Target, a VapC toxin family PIN domain ribonuclease: MEEPMRRGFDTGYFVKYATGELSELHRQALRDLAVEDRRGVANGLVIYELKKLGYRGVLDMEDAEWLAEIVGDACEVDRYLSDSFLDEAARLSHGNDLSMADAMMLATALRHDADELYTTDHDLLAYEGPIEVVLV

Starting nanobody, numbered sequentially along the chain: EVQLVESGGGLVQPGRSLTLSCAASGFTKSPDVMGWYRQAPGKQRELVAAIFYEYFNYADSVKGRFTISRDNAKNSIYLQMNSLRPEDTALYYCAAGSQSDDFDDYWGQGTQVTVSS

Computed backbone of the complex, before any changes:
């Protein structure tokens, strides 16, 4: 049997998912997992960033909170910050000129052996490791 | 250094229109989020309108009267304000941020809009 595809998703993916801005191909990336009764992978910072967008009024706060709940339903949300994880995130940040948030998203995807990481952030295209960065 | 510069504020009569402009400079990458916020005397700063990619959000009090737009080539946003009311009187701020900066906001100095007879 083939190993199942593992997919990571960042904040921008979920915002575009909710606002209808994703192509059918990119929306299908999450839907395919749900059809197989599987979940994507997300770092807990996605929840933080969604709530921050709500406090800033970019999303209505009720929508931001609802979307954070949807992330928790659709993804395994990794909230664990070990020293080794933080060292890896810092290394990725330095080596690829990534923000803290992007580096932590990428480090989470690596920890979970993700095959793909779906993102709106062009900066993540600098990464040349085993994870395919999919710009949505 | 990042700078946001608002312009277009002024004194206008109720029912009239104004267009605010905000020019952003010094960003190494185009911001993901830009928006207009306002603060009236004695009140907290509130969202007026924001844009995130092609998603737009407006405060309920301005829906149908105000329109935000963006020129990505110039990293500029505009706020078309129609049917102005006295309660729209405030200092209007431009703000911008990006996901790669953890959505930290950069703020302009503000431009005053006063709606009065």
């Amino acid at each position: 049997m083939e190993e199942p595809m593992r997919r990571g998703f960042d904040t921008g993916y979920f915002v575009k998912y909710a606002t209808g801005e994703l192509s059918e191909l990119h929306r299908q990336a999450l839907r395919d997992l749900a059809v197989e009764d599987r979940r994507g992978v997300a770092n807990g910072l996605v929840i933080y960033e969604l709530k921050k967008l709500g406090y800033r009024g970019v999303l209505d706060m009720e929508d931001a909170e609802w979307l954070a709940e949807i992330v928790g339903d659709a993804c395994e949300v990794d909230r664990y910050l070990s020293d080794s994880f933080l060292d890896e995130a810092a290394r990725l940040s330095h080596g690829n000129d990534l923000s803290m948030a992007d580096a932590m998203m990428l480090a989470t995807a690596l920890r979970h052996d993700a095959d793909e990481l779906y993102t709106t952030d062009h900066d993540l295209l600098a990464y040349e490791g085993p994870i395919e960065v999919v710009l949505v | 250094e990042v700078q946001l510069v608002e312009s277009g504020g002024g004194l206008v009569q109720p029912g009239r229109s104004l267009t605010l402009s905000c020019a952003a400079s010094g960003f190494t990458k185009s911001p993901d989020v830009m928006g207009w916020y306002r603060q009236a005397p004695g009140k907290q700063r509130e969202l007026v309108a924001a844009i995130f990619y092609e998603y737009f959000n407006y405060a309920d009090s301005v829906k149908g009267r105000f329109t935000i737009s963006r020129d990505n080539a110039k990293n500029s946003i505009y706020l078309q304000m129609n049917s102005l009311r006295p309660e729209d009187t405030a200092l209007y701020y431009c703000a911008a941020g990006s996901q790669s900066d953890d959505f930290d906001d950069y703020w302009g100095q503000g431009t005053q809009v006063t709606v009065s007879s």

All structures and binding verdicts here come from computation, not measurement.

## Variant 1: positions 55 and 105

The change is p.Tyr55Ile + p.Asp105Thr, and the predicted verdict is destabilizing for binding relative to the template, the best design so far (here the starting nanobody). In the template, CDR2 Tyr55 lies against target Thr19 and Leu59, while CDR3 Asp105 forms a salt bridge with target Arg56. The variant has no reliable bound model. Losing the ring or the charge could be responsible, and this pair does not separate them.

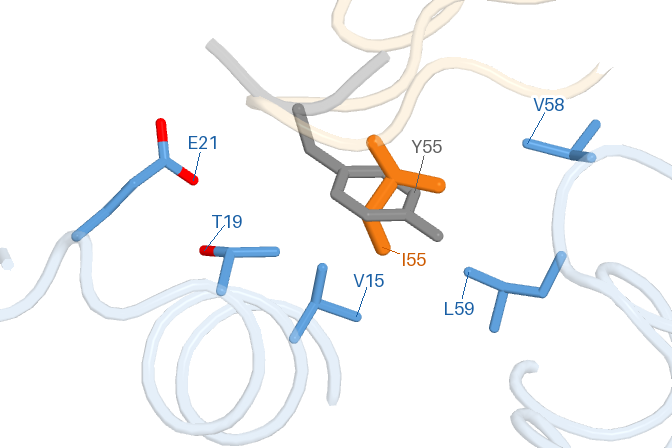
The p.Tyr55Ile edit, with the old side chain gray, the new one orange, and target Val15, Thr19, Glu21, Val58 and Leu59 blue. The close-ups each come from a single predicted structure, whose polar contacts are dashed; the text follows the consensus of the predictions, so the two can differ.

## Variant 2: position 100

If p.Ser100Thr is made, the binder is expected to bind the target worse. Ser100 in CDR3 hydrogen-bonds through its backbone to target Ser99. Threonine keeps the hydroxyl but branches close to the main chain, which may disturb the loop's shape. The variant's placement is too uncertain to confirm this.

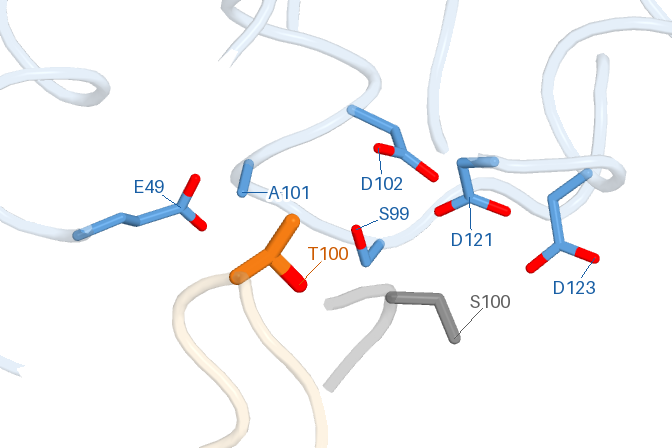
The p.Ser100Thr variant laid onto the template's pose, near target Glu49, Ser99 and Asp121.

## Variant 3: position 53

Following p.Tyr53Phe, the modelled complex is about equally stable, and the template is kept. CDR2 Tyr53 rests against target Lys16 and Thr120 and hydrogen-bonds to the Thr120 backbone. Phenylalanine keeps the packing without that bond, and the salt bridge from binder Asp104 to target Lys52 also disappears. The hydroxyl appears dispensable as long as the ring remains.

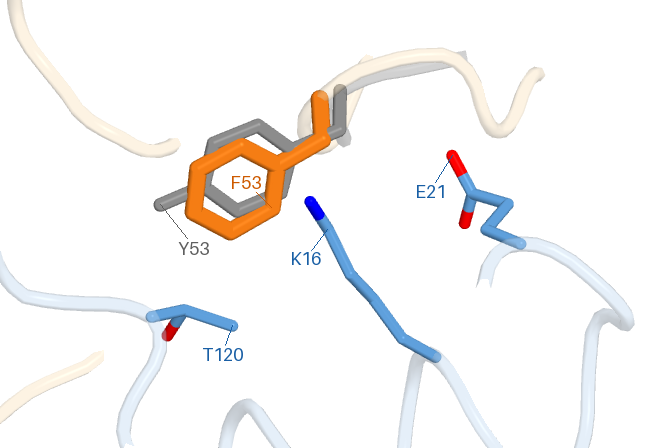
The p.Tyr53Phe edit beside target Lys16, Glu21 and Thr120.

## Variant 4: positions 53 and 54

For the p.Tyr53Phe + p.Glu54Tyr variant, predicted affinity falls relative to the template. CDR2 Glu54 touches target Glu21 and hydrogen-bonds to it through its own backbone. No dependable contacts emerge for the variant. Since p.Tyr53Phe alone is roughly neutral, the likely cause is the bulky ring at position 54, by itself or in combination.

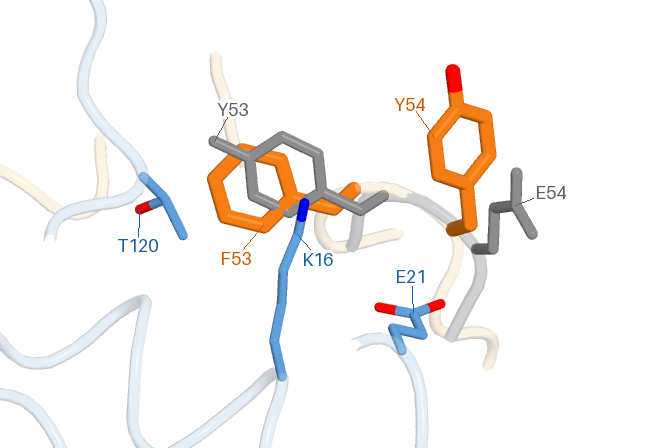
The p.Tyr53Phe + p.Glu54Tyr edits with target Lys16, Glu21 and Thr120.

## Variant 5: position 57

The edit is p.Asn57Lys, and the computed verdict is destabilizing for binding. CDR2 Asn57 hydrogen-bonds to target Asp60 and to the backbone of target Gly57 and Val58. Lysine could in principle pair with the aspartate, but no convincing complex results. A long, flexible amine probably cannot reproduce the short amide's bonding geometry.

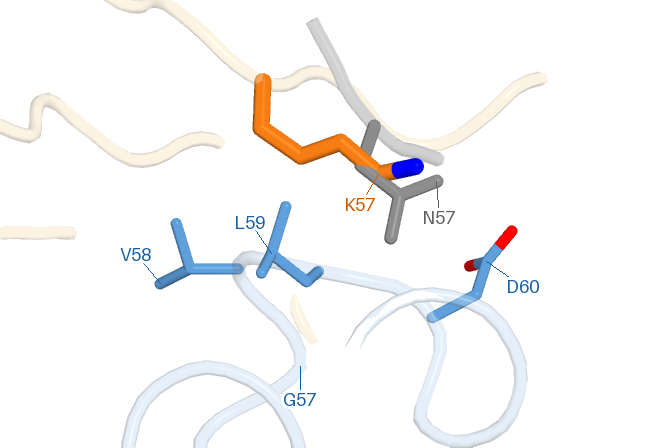
The p.Asn57Lys edit beside target Gly57, Val58, Leu59 and Asp60.

## Variant 6: position 50

With p.Ala50Leu, the binder is predicted to bind worse. The methyl group of CDR2 Ala50 sits against target Val58. Leucine is also hydrophobic but much larger, so crowding is a plausible explanation, although the variant cannot be placed well enough to show a clash.

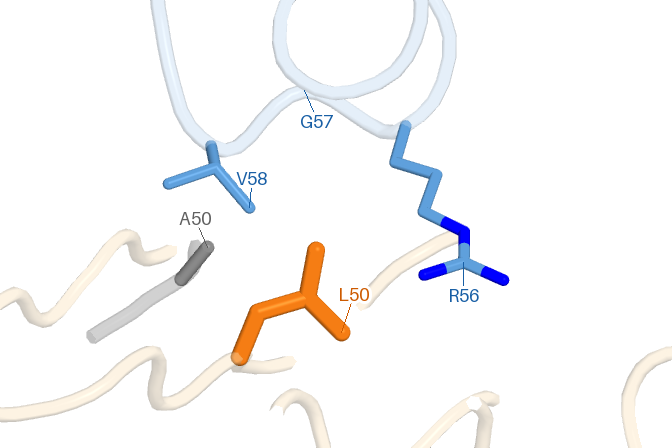
The p.Ala50Leu edit near target Arg56, Gly57 and Val58.

## Variant 7: position 53

Following p.Tyr53Asn, the predicted complex is less stable, and its arrangement is unclear. Binder Tyr53 offers a broad surface to target Lys16 and Thr120, which a small amide is unlikely to match. Together with the tolerated phenylalanine, this suggests that packing matters more here than hydrogen bonding.

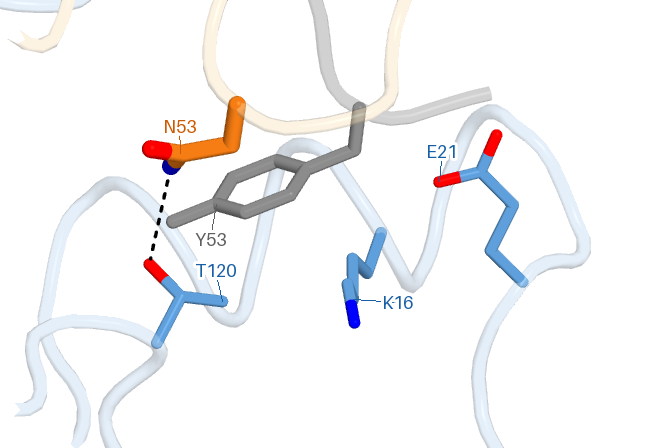
The p.Tyr53Asn edit with target Lys16, Glu21 and Thr120.

## Variant 8: position 54

For the p.Glu54Asp variant, computed affinity falls below the template's. Aspartate keeps the charge of binder Glu54 on a shorter side chain, which may fit less well against target Glu21. With no trustworthy model of the variant this remains a guess, but both a larger and a smaller replacement fare worse.

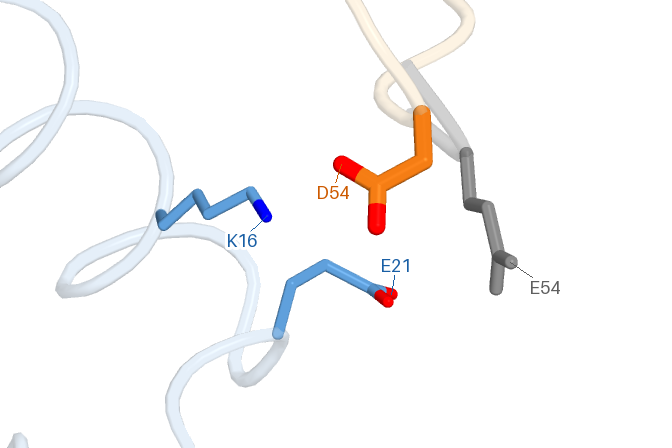
The p.Glu54Asp edit near target Lys16 and Glu21.

## Variant 9: positions 52 and 53

The change is p.Phe52Lys + p.Tyr53Glu, predicted to be destabilizing for binding. In CDR2, Phe52 contacts target Val15, and Tyr53 lies along target Lys16 and Thr120. The variant finds no well-defined position on the target. Burying charges in place of rings is probably costly, though neither edit can be blamed individually.

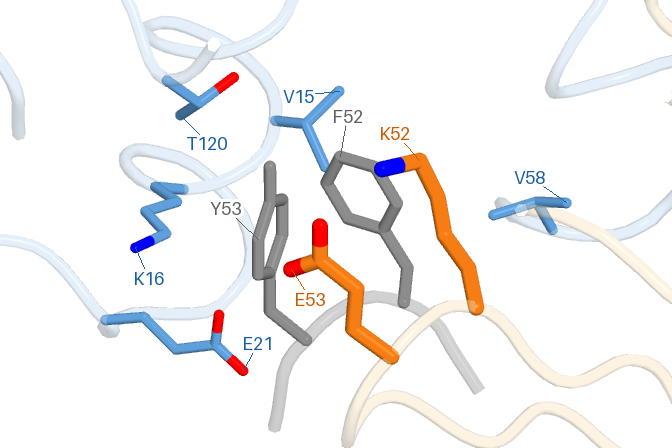
The p.Phe52Lys + p.Tyr53Glu edits near target Val15, Lys16, Val58 and Thr120.

## Variant 10: position 55

If p.Tyr55Arg is made, binding is expected to be worse. Binder Tyr55 covers target Thr19 and Leu59, and its backbone bonds to target Glu21. Arginine's contacts cannot be assigned reliably, but a flexible, charged chain seems a poor substitute for a flat ring on this largely nonpolar patch.

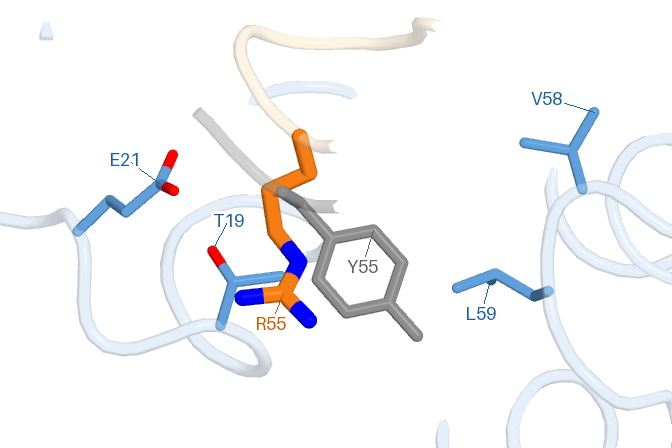
The p.Tyr55Arg edit with target Thr19, Glu21, Val58 and Leu59.

## Variant 11: position 52

Following p.Phe52Leu, the modelled complex is far more stable, and this variant becomes the template. Binder Phe52 contacts target Val15, whereas Leu52 also reaches target Val58 and Leu59. Neighbouring Tyr53 gains packing against target Gly12 and Val15 and a hydrogen bond to Thr120, although binder Phe103 loses its backbone bond to target Arg56. The smaller, branched side chain seems to let CDR2 settle more closely between the target's helix and loop.

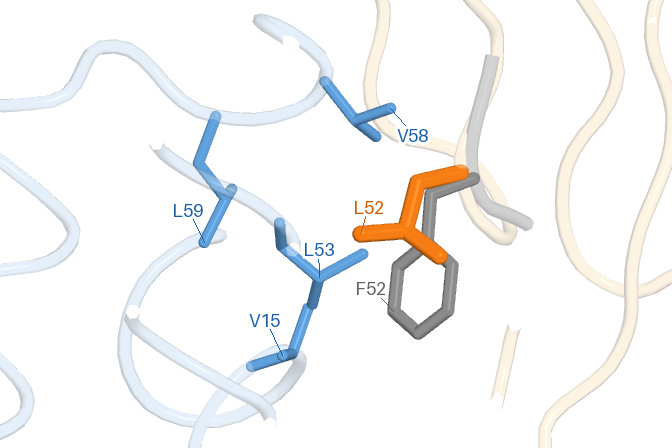
The p.Phe52Leu edit among target Val15, Leu53, Val58 and Leu59.

## Variant 12: position 57

For the p.Asn57Thr variant, predicted affinity falls sharply. In this template, binder Asn57 bonds to target Asp60 and the Gly57 backbone; threonine bonds to the target's Val58 backbone instead. Binder Ala50 and Glu54 also lose their packing against target Val58 and Glu21, respectively, and new salt bridges elsewhere do not compensate. As with lysine, the result suggests that asparagine's geometry helps seat CDR2.

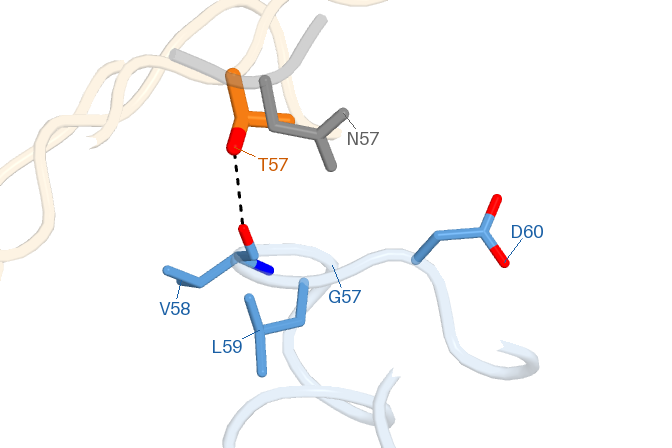
The p.Asn57Thr edit beside target Gly57, Val58, Leu59 and Asp60.

## Variant 13: position 99

The edit is p.Gln99Phe, and the computed verdict is roughly neutral for binding, so it is not carried forward. CDR3 Gln99 hydrogen-bonds to target Asp10 and Thr120, while phenylalanine packs against target Thr11, Gly12 and Leu53. Salt bridges also appear from binder Lys29 to target Asp121 and from binder Asp102 to target Lys52. The gains apparently balance the lost hydrogen bonds.

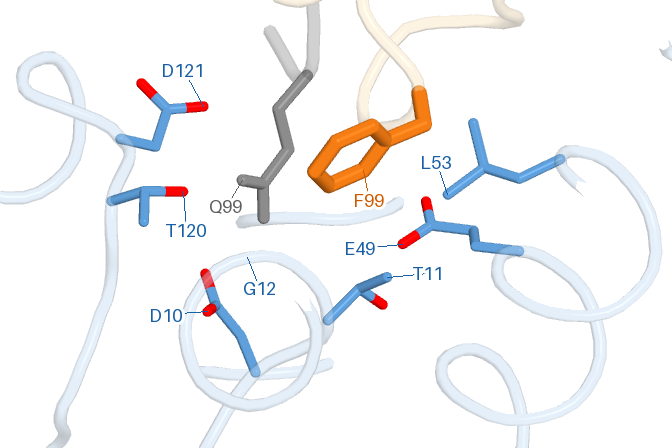
The p.Gln99Phe edit near target Asp10, Thr11, Gly12, Leu53 and Thr120.

## Variant 14: position 29

With p.Lys29Val, the binder is predicted to bind worse. Lys29 in CDR1 lies against target Asp123 and forms a salt bridge with it. Valine only grazes target His122, which suggests that this acidic part of the target calls for lysine's reach and positive charge.

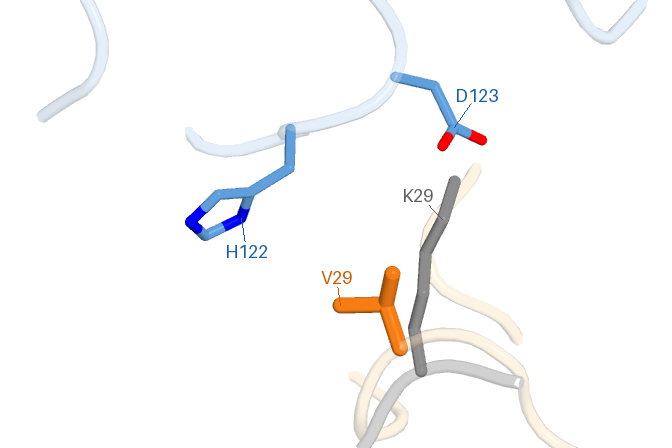
The p.Lys29Val edit near target His122 and Asp123.

## Variant 15: position 103

Following p.Phe103Met, the computed complex is less stable. CDR3 Phe103 leans on Leu53 in a target helix, while methionine makes no consistent contact with the target. Hydrophobicity alone seems insufficient, and the rigid ring may be what maintains the contact.

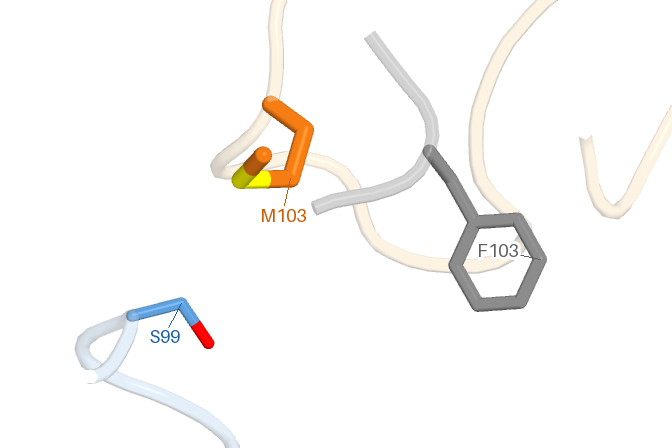
The p.Phe103Met edit with target Ser99, the old binder laid onto the new pose.

## Variant 16: positions 56 and 100

For the p.Phe56Ile + p.Ser100Arg variant, predicted affinity rises, and both edits enter the template. Binder Ser100 offers just a backbone hydrogen bond, at this stage to target Asp121. Arg100 forms salt bridges with target Asp10, Glu49 and Asp102 and packs against target Glu49 and Ala101. Elsewhere, binder Tyr53 loses contact with target Gly12, and binder Asn57 loses its bond to target Asp60.

A long, positive side chain suits this acidic cluster in a way threonine cannot. CDR2 position 56 has no lasting target contact before or after, but it could act indirectly, so the gain belongs to the pair.

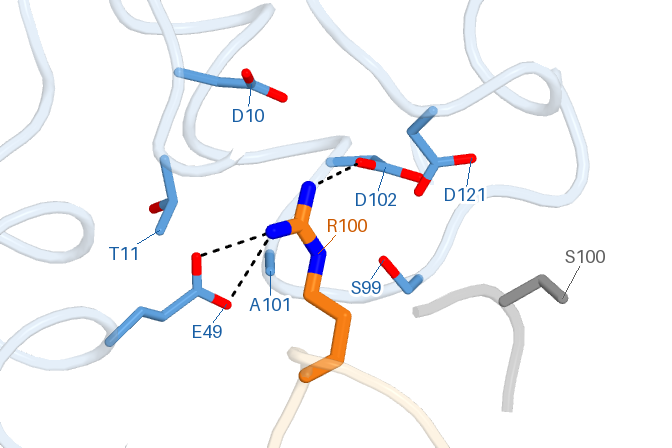
The p.Ser100Arg edit near target Asp10, Glu49, Ala101 and Asp102, the old binder laid onto the new pose.

## Variant 17: position 55

The edit is p.Tyr55Asn, and the predicted verdict is strongly destabilizing for binding. Binder Tyr55 now packs against target Thr19, Leu59 and Asp63 and hydrogen-bonds to Asp63 and the Asp60 backbone. Asparagine manages only the Thr19 contact and a bond from its backbone to target Glu21. In CDR3, Gln99 and Asp101 also lose contact with target Leu53 and Tyr48, respectively. Like the earlier replacements here, this points to a need for the ring.

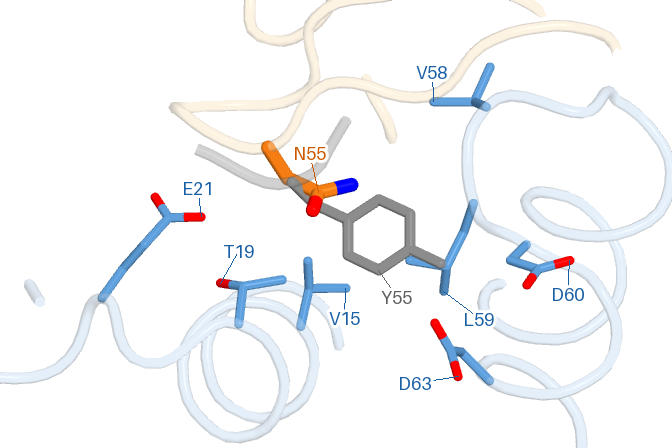
The p.Tyr55Asn edit with target Thr19, Glu21, Leu59, Asp60 and Asp63.

## Variant 18: position 102

If p.Asp102Ser is made, the binder is expected to bind better, and the edit is kept. The binder's Asp102, in CDR3, only brushes target Ser99, Met100 and Ala101. Serine sits against target Tyr48 and Glu49 and hydrogen-bonds to Glu49. Removing a negative charge probably eases the approach to this acidic surface. Binder Lys29, Tyr37 and Leu52 gain contacts with target His122, Arg56 and Leu59, respectively, while binder Tyr55 gives up those with target Asp60 and Asp63.

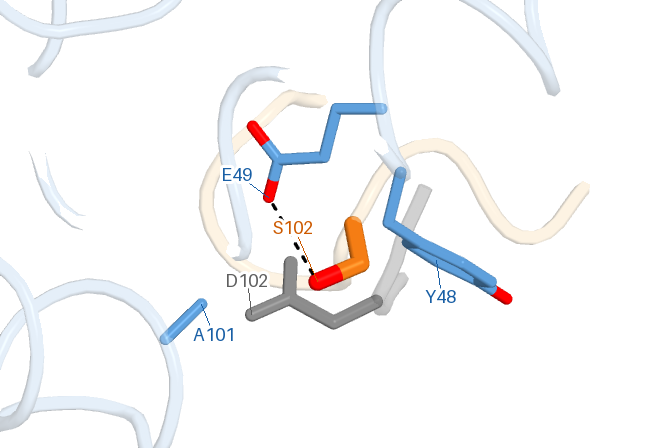
The p.Asp102Ser edit near target Tyr48, Glu49 and Ala101, the old binder laid onto the new pose.

## Overall best design

The top-ranked design carries p.Phe52Leu + p.Phe56Ile + p.Ser100Arg + p.Asp102Ser. Its interface is modelled with confidence, and its predicted binding is far better than the starting nanobody's.

Final sequence: EVQLVESGGGLVQPGRSLTLSCAASGFTKSPDVMGWYRQAPGKQRELVAAILYEYINYADSVKGRFTISRDNAKNSIYLQMNSLRPEDTALYYCAAGSQRDSFDDYWGQGTQVTVSS

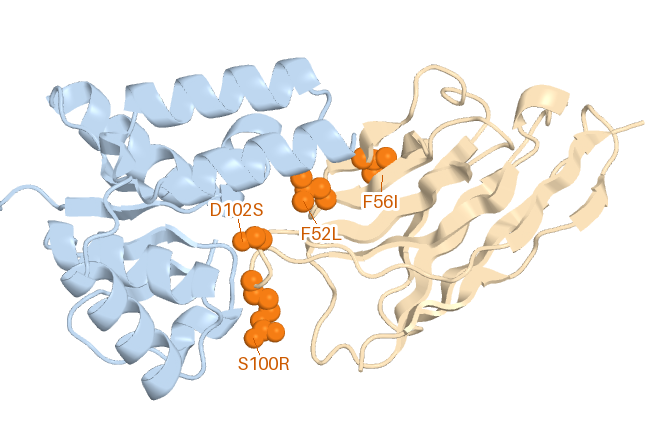
The whole final complex, with the target pale blue, the binder pale orange and side chains that differ from the start as orange spheres.

## What the predictions favor

In CDR2, the predictions favor a close fit to the target's Val15, Val58 and Leu59 patch and its rim. That means a small Ala50, leucine over phenylalanine at 52, an aromatic ring at 53 and tyrosine at 55. Binder Glu54 and Asn57 supply polar contacts, and even similarly sized replacements fare worse.

Facing the target's acidic residues, they favor binder Lys29, a small neutral Ser102, and Arg100, tested only alongside Ile56. In the final model Arg100 pairs with target Asp123, so its exact partner is uncertain. Binder position 99 accepts glutamine or phenylalanine, and 103 prefers phenylalanine to methionine. Binder Asp104 and Asp105 complement target Lys52 and Arg56, though neither is tested alone.

Binder features the predictions disfavor are added bulk at 50, charged or small polar residues in place of the rings at 53 and 55, loss of the amide at 57 or the lysine at 29, threonine at 100, and a negative charge at 102.